Researcher: The target is a thermonuclease family protein from Bacillus. Its sequence is: MISAEVVNVVDGDTIDVRLKSGKQERVRFILVDTPETVHPKKGEEPFGREASDFTKKTLSGQKVDLKLGVQERDKYGRLLAYVYLKDGTMINELLLQKGLARVAVFPPNTEFVDQFWTSRTKPKKNIREYGVSKNRPRLV

The starting design is an 80-residue minibinder: MEELMSDPEVREALRLIKAHPSLRKALYRMFRTDPDADVLILLPDGGSVDFALEGDIVVAERADGAQFRASRADFLRFLQ

Predicted structure:
């Protein structure tokens, strides 16, 4: 595992860390996808903001241990990791347990797929619900 | 399964599932036993395919919203 300090929370499944070497890296959490917080300057409450706030509250300023995936980086150069708090809690799984993320698989990083499915809480608003946009405000 | 295989992105997601036995086995178990089964497969090119069980039909949805369907039975057979 690689020790790192969290220096920024980008969104619910992505953080910036500083390694012992002093190098700053962006880390994408393996096996999870949190809703994007991109809806908008208007500040409406997407699930992505709730997930981002949870990750911020949990990880900001903390030291973490990174277990890199079999594929260690994505095409953007981000580290792909399972992220552990000092008490042994894995944030990847914790997000799923809280219903703040869904299982998202980027092969070959598949080690915990079955475990994560077993422990997840399904988010209440499924994006595949019946033509309803998960982030659409009221329409005419 | 013919409809799922007709789309290049869905076909690639299926190929990746088959290429990784731990994923394939987990998906088989999930789609056989969980009526709310779903999984998002992230592709190397930045695309994605969302496989979700809706009754006895598996719906594969690309990021742009295009949907493709197979029976649950055919999908499970593919995963075996």
């Amino acid at each position: 595992m690689i020790s790192a300090e969290v220096v920024n929370v980008v969104d619910g499944d992505t953080i910036d860390v500083r390694l012992k070497s002093g190098k700053q890296e962006r880390v994408r959490f393996i096996l999870v996808d949190t809703p994007e917080t991109v809806h908008p300057k208007k500040g409406e409450e997407p699930f992505g903001r709730e997930a981002s706030d949870f990750t911020k509250k949990t990880l900001s300023g903390q030291k973490v241990d990174l277990k890199l995936g079999v594929q260690e980086r994505d095409k953007y150069g981000r580290l792909l990791a399972y992220v552990y708090l000092k008490d042994g809690t894995m944030i990847n799984e914790l997000l799923l347990q809280k219903g703040l993320a869904r299982v998202a698989v980027f092969p070959p990083n598949t080690e915990f797929v079955d475990q994560f499915w077993t422990s997840r809480t399904k988010p209440k608003k499924n994006i595949r619900e019946y033509g309803v946009s998960k982030n659409r405000p009221r329409l005419v | 399964m013919e409809e799922l295989m007709s789309d290049p992105e869905v076909r690639e997601a299926l190929r990746l599932i088959k290429a990784h036995p731990s994923l394939r086995k987990a998906l088989y178990r999930m789609f056989r036993t969980d009526p709310d089964a779903d999984v998002l497969i992230l592709l190397p090119d930045g695309g994605s395919v969302d496989f979700a069980l809706e009754g006895d039909i598996v719906v594969a949805e690309r990021a742009d919203g295009a949907q493709f369907r197979a029976s649950r039975a055919d999908f499970l057979r593919f995963l075996q």

Where does it sit?

Modeller: Along the target strand running from R102 to V105, and against nearby loops and a helix. Binder L40 and L42 pair with that strand through backbone hydrogen bonds, while binder M30 rests on target W117. All structures and outcomes here come from computation, not experiment.

Researcher: Consider mutating the binder from D to Y at position 38 and L to M at position 42. Does that raise, lower or preserve binding?

Modeller: It lowers predicted binding, so the starting design remains the incumbent. In the first strand, Y38 trades a salt bridge with target R102 for packing on target R102, W117 and I127 and a hydrogen bond to the V103 backbone. M42 keeps leucine's contacts, and the pose shifts. The lost charge may matter, but neither mutation is isolated.

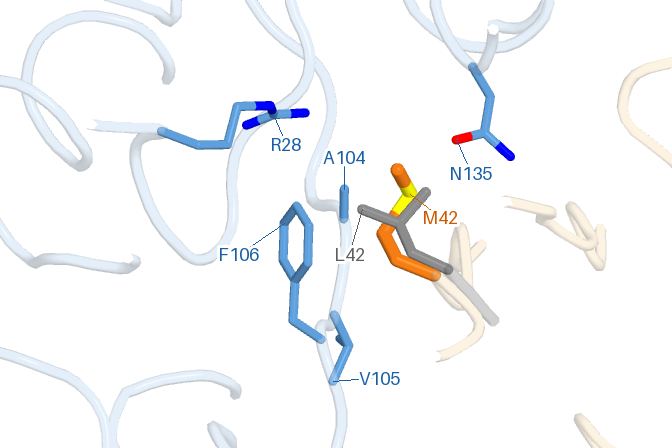
L to M at position 42 beside target A104, V105 and F106, with the old side chain gray, the new orange and target residues blue. These views use one predicted model apiece and draw its polar contacts as dashes; a bond that most other predictions lack is treated as absent in the text.

Researcher: What do D to E at position 38 and L to V at position 40 do to the strength of the complex?

Modeller: Nothing notable is predicted, and the incumbent stays. E38 still pairs with target R102. V40 packs against target R102 instead of D33, keeping A104 and the backbone bonds to V103 and V105. Preserving charge and strand pairing seems sufficient.

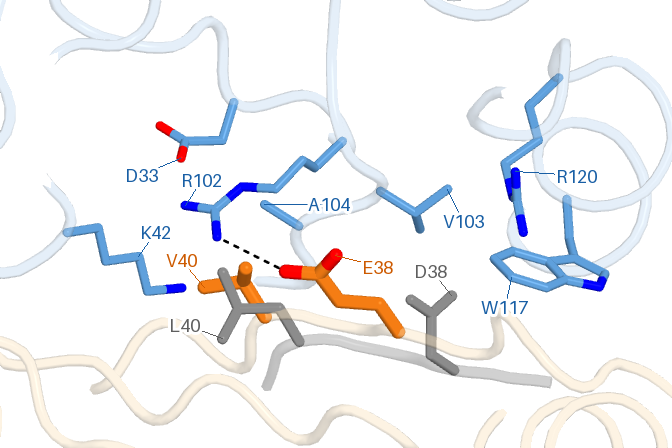
L to V at position 40 and D to E at position 38, with target D33, R102 and A104.

Researcher: With S to K at position 22 and A to P at position 63, would you call the mutant stronger or weaker?

Modeller: Stronger, as modelled, and it becomes the incumbent. In the third helix, S22 grazes target T110, and the longer lysine also brushes E111 and V113. Loop position 63 has no lasting contact either way. Lysine may attract the glutamate, or proline may stiffen the loop, but the credit cannot be divided.

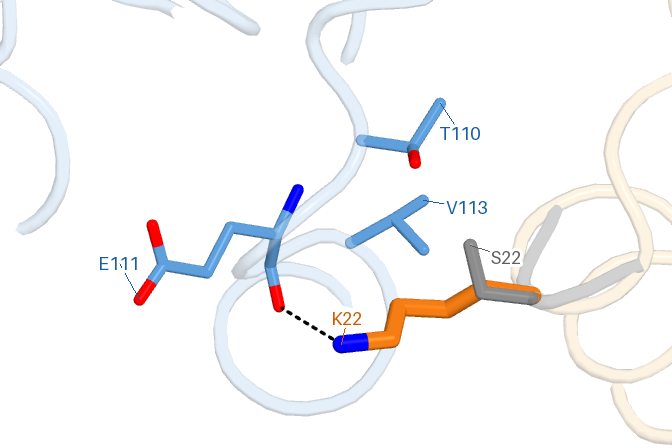
S to K at position 22, with target T110, E111 and V113.

Researcher: What are L to M at position 27 and R to A at position 32 likely to do to binding?

Modeller: They are predicted to enhance it, and both join the incumbent. Neither third-helix position holds the target steadily, before or after, but nearby binder R29 gains a hydrogen bond to target T118. The effect may be indirect, through how the helix settles.

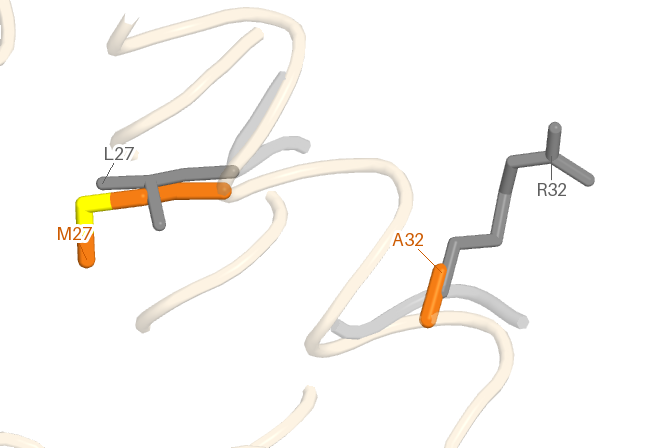
L to M at position 27 and R to A at position 32, with no target residue close enough to draw.

Researcher: In which direction do E to P at position 2 and I to T at position 57 push binding?

Modeller: Nowhere; computed binding stays put, and neither is kept. These positions, in the first helix and third strand, engage the target in neither design.

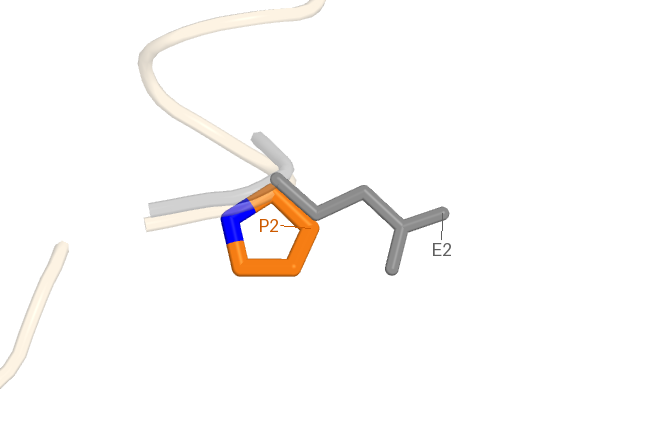
E to P at position 2, with no target residue nearby.

Researcher: Consider L to F at position 23 and D to T at position 34. Is binding raised, lowered or preserved?

Modeller: Sharply lowered, in the prediction. Third-helix L23 rests on target V105, and phenylalanine also reaches T110 and V113. Loop residue T34 keeps target W117 but loses aspartate's salt bridge with R120. The pose shifts, and binder R29 releases target T118. Crowding, lost charge or both could be responsible.

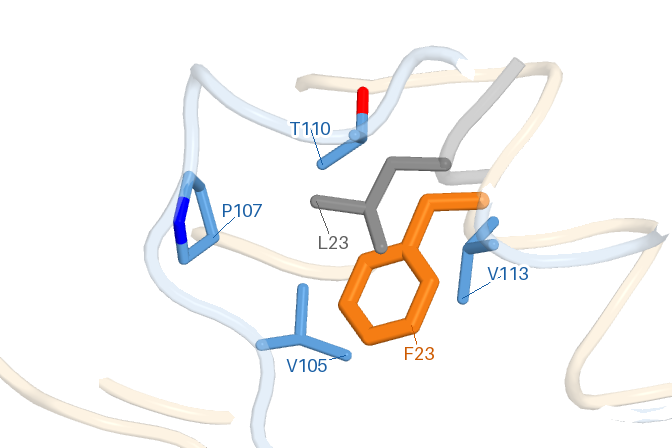
L to F at position 23, with target V105, T110 and V113.

Researcher: What do L to V at position 43 and Q to Y at position 67 do to the complex?

Modeller: They weaken it, as modelled. First-strand position 43 only skims target F106 either way, while fourth-strand Y67 gains a faint touch on target R136 and P137. Binder L42 loses its packing against target A104, which suggests a disturbed strand.

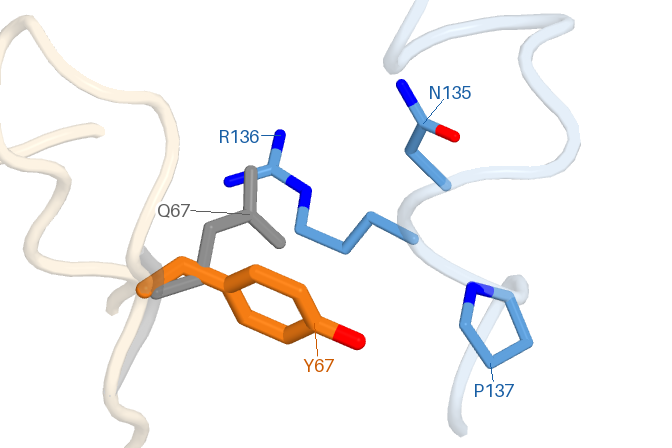
Q to Y at position 67 near target R136 and P137, with the old binder laid onto the new pose.

Researcher: Would M to F at position 5 and Y to L at position 28 make a stronger or weaker binder?

Modeller: Neither; predicted binding is comparable, so the incumbent stands. Old and new side chains at these helical positions all lack persistent target contacts.

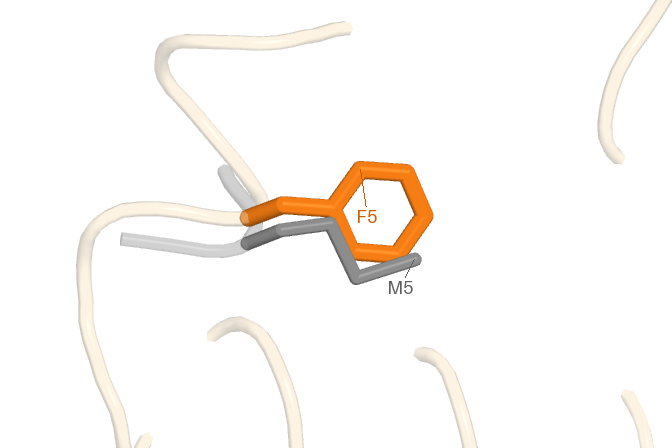
M to F at position 5, with no target residue in range.

Researcher: What are H to K at position 20 and E to Q at position 61 likely to do?

Modeller: Greatly diminish predicted binding. Loop residue H20 lies against target P107 and P108, whereas lysine keeps only P108. Third-strand position 61 pairs with target R128 in the starting design, but has no steady contact in the incumbent or this mutant, where binder D50 picks up R128. A flat ring plausibly suits the prolines better, though position 61 may contribute.

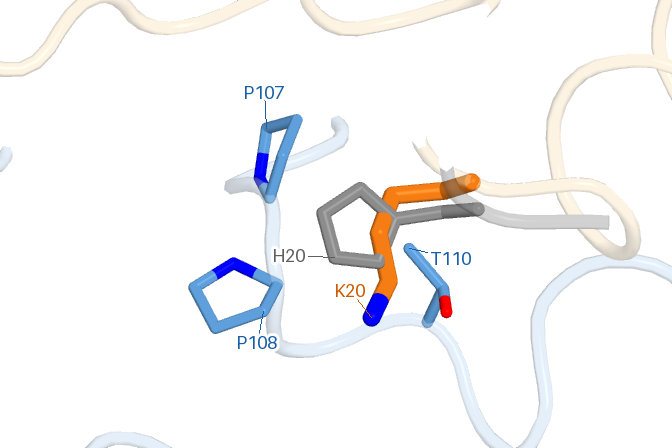
H to K at position 20, with target P107 and P108.

Researcher: Which way do L to Y at position 23 and A to I at position 52 push binding?

Modeller: Far downward, by prediction. The mutant cannot be placed reliably, so there are no new contacts to interpret. In the incumbent, L23 meets target V105 and second-strand A52 has no stable partner. Together with the phenylalanine mutant, this hints that aromatics fit poorly at 23, although both carry another mutation.

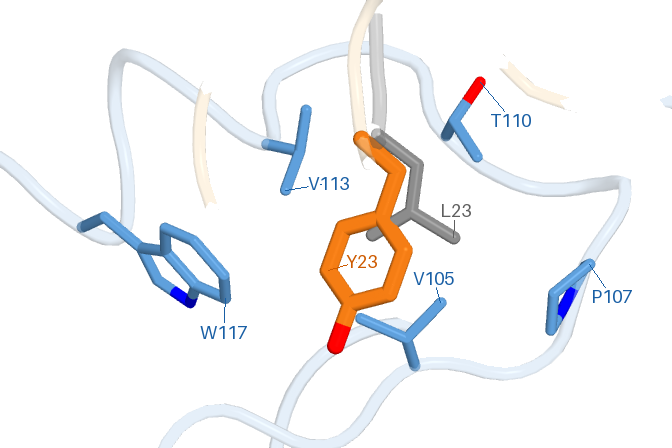
L to Y at position 23, with target V105, P107 and V113.

Researcher: Consider D to W at position 38 and A to Q at position 52. Do they raise, lower or preserve binding?

Modeller: They lower computed binding severely. W38 lies against target R102 but cannot replace the salt bridge. Q52 newly grazes target K134, and binder D36 stops packing against target K122. With glutamate tolerated and both aromatic mutants faring worse, position 38 appears to want an acid.

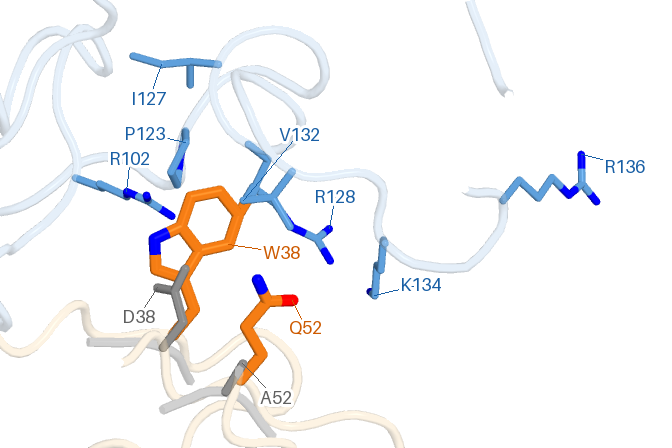
D to W at position 38 and A to Q at position 52, with target R102 and K134.

Researcher: What do L to F at position 16 and Q to W at position 67 do to the complex's strength?

Modeller: They are predicted to weaken it greatly. Second-helix position 16 meets target P107 with either side chain, and W67 adds only a glancing contact with target L139. These contacts do not explain so large a drop.

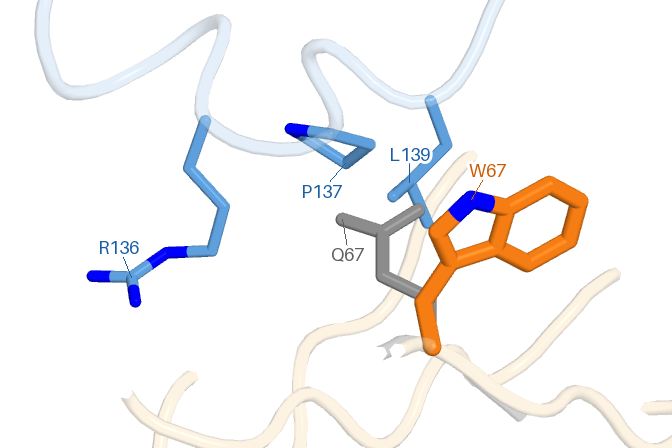
Q to W at position 67, with target R136, P137 and L139.

Researcher: If I to V at position 41 and G to D at position 46 were made, would the binder be stronger or weaker?

Modeller: Weaker, as modelled. First-strand position 41 brushes target V105 either way. In the second strand, G46 hardly reaches target K75, whereas aspartate forms a salt bridge with it, plus packing and a hydrogen bond with Y76. However, binder D45 loses its backbone hydrogen bond to K75. That loss, or losing glycine's flexibility, may outweigh the gains.

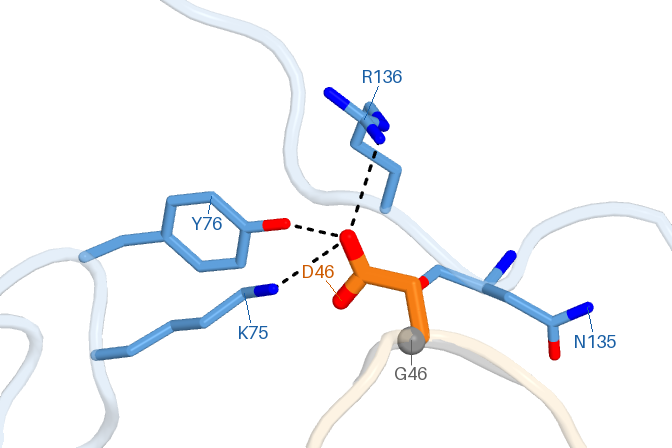
G to D at position 46 near target K75 and Y76, with the old binder laid onto the new pose.

Researcher: What are D to E at position 36 and D to G at position 45 likely to do?

Modeller: Likely nothing to predicted binding, and neither loop mutation is kept. The pose shifts, and E36 gives up packing and a salt bridge with target K122, merely skimming it and R120. That bridge seems dispensable. G45 retains the bond to target K75, as a backbone bond needs no side chain.

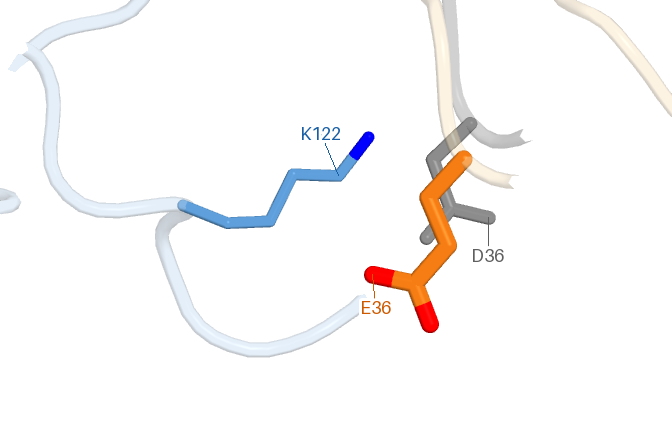
D to E at position 36, with target K122.

Researcher: In which direction do F to Y at position 68 and R to F at position 69 move binding?

Modeller: Computed binding stays level, and the incumbent remains. In the fourth strand, position 68 stays unengaged, while F69 gains packing against target R138 in a shifted pose, with no evident benefit.

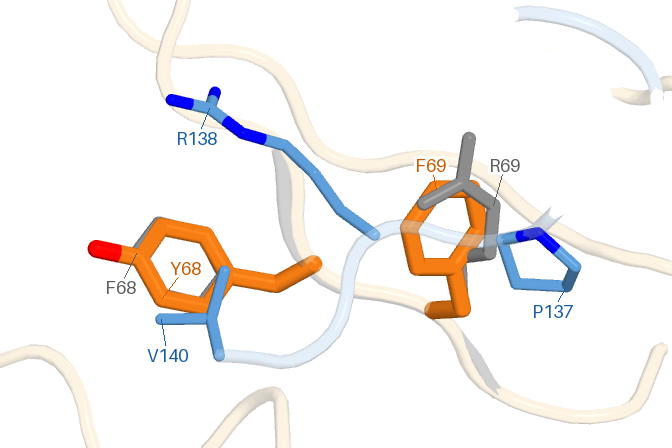
R to F at position 69 and F to Y at position 68 near target R138, with the old binder laid onto the new pose.

Researcher: Consider R to Q at position 29 and D to Y at position 36. Does binding rise, fall or hold?

Modeller: It is predicted to fall. Third-helix Q29 loses arginine's salt bridge with target D114 and hydrogen bond to T118. Y36 leaves target K122 for P123 and K125, the pose shifts, and binder K22 bonds to the backbone of target E111. Since losing the K122 bridge is tolerated elsewhere, the missing arginine is the likelier cause.

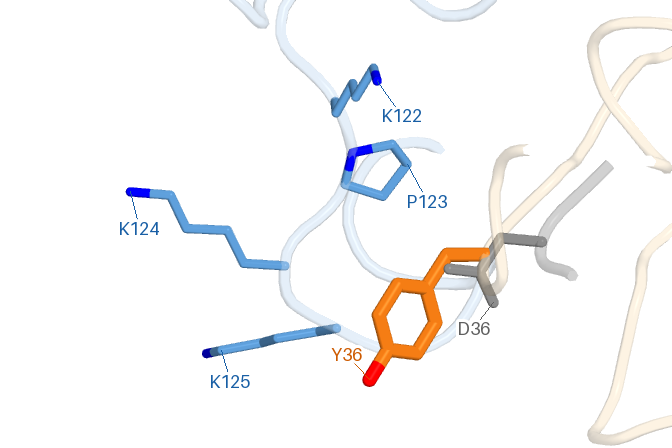
D to Y at position 36, with target K122, P123 and K125.

Researcher: What do L to V at position 16 and A to E at position 26 do to the complex?

Modeller: They weaken the modelled complex substantially. V16 still meets target P107. Third-helix A26 fits against target V113 and D114; glutamate also reaches W117 but puts negative charge beside D114. Binder R29 loses target D114 and T118, although binder K22 gains contacts with E111 and V113. Repulsion and displacement of the arginine are plausible causes, without excluding V16.

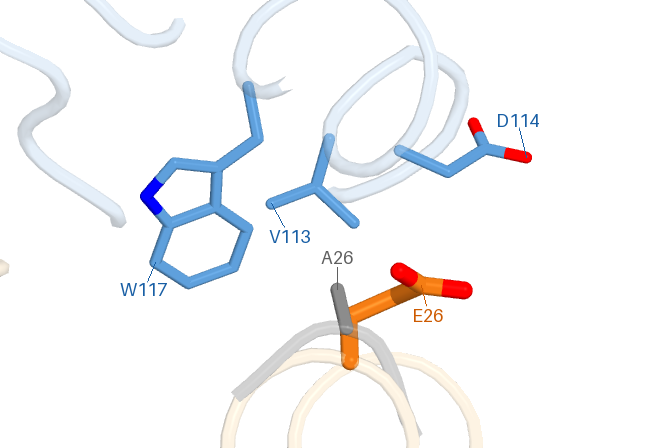
A to E at position 26, with target V113, D114 and W117.

Researcher: Would L to T at position 40 and L to I at position 43 give a stronger or weaker binder?

Modeller: Weaker, by prediction. T40 keeps the strand pairing and target A104 but loses D33, and I43 drops a light touch on target F106. Binder L16, R29 and D38 lose their links to target P107, T118 and R102 respectively, despite gains at binder K22 and M27. Similarly shaped valine is tolerated at 40, so threonine's polarity may be the problem, though I43 could contribute.

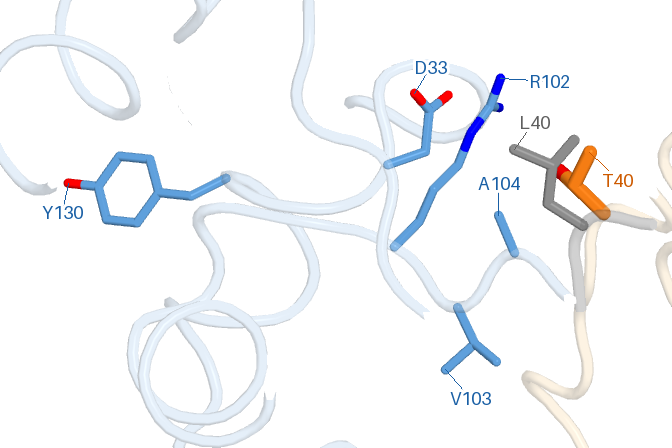
L to T at position 40, with target D33, R102, V103 and A104.

Researcher: Which design is best overall?

Modeller: The incumbent carrying S to K at position 22, L to M at position 27, R to A at position 32 and A to P at position 63. It is predicted to bind better than the start, with a confidently modelled interface. Its sequence is: MEELMSDPEVREALRLIKAHPKLRKAMYRMFATDPDADVLILLPDGGSVDFALEGDIVVAERPDGAQFRASRADFLRFLQ

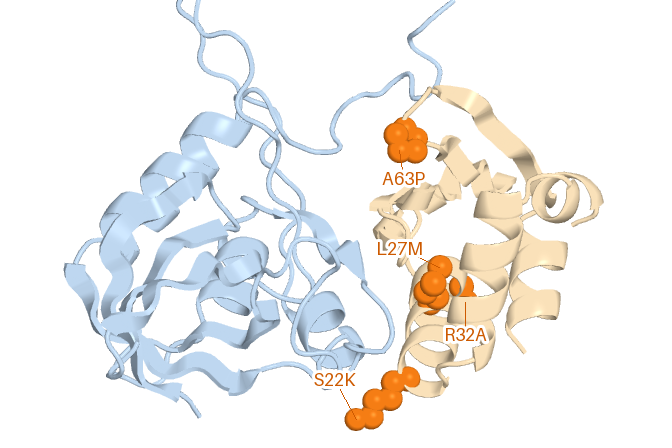
The whole final complex, with the target pale blue, the binder pale orange and side chains that differ from the start as orange spheres.

Researcher: What does this target want from a binder?

Modeller: The predictions favor a binder strand paired with target V103 and V105, with nonpolar side chains at binder positions 40 and 42 and an acid at 38, which joins binder D50 at target R102. They favor binder L16 and H20 against the target's proline loop, L23 on target V105, and small, neutral A26 beside an R29 that reaches target D114 and T118. The best design also retains M30 on target W117 and D34 paired with target R120.

Because the mutations come in pairs, individual preferences are inferences. The predictions discourage aromatics at binder positions 23 and 38, lysine at 20, an acid at 26, glutamine at 29, threonine at 40 and aspartate at 46, and both mutants with an aromatic at 67 fare worse. They favor preserving the central contacts and varying the positions around them, where the gains here arise.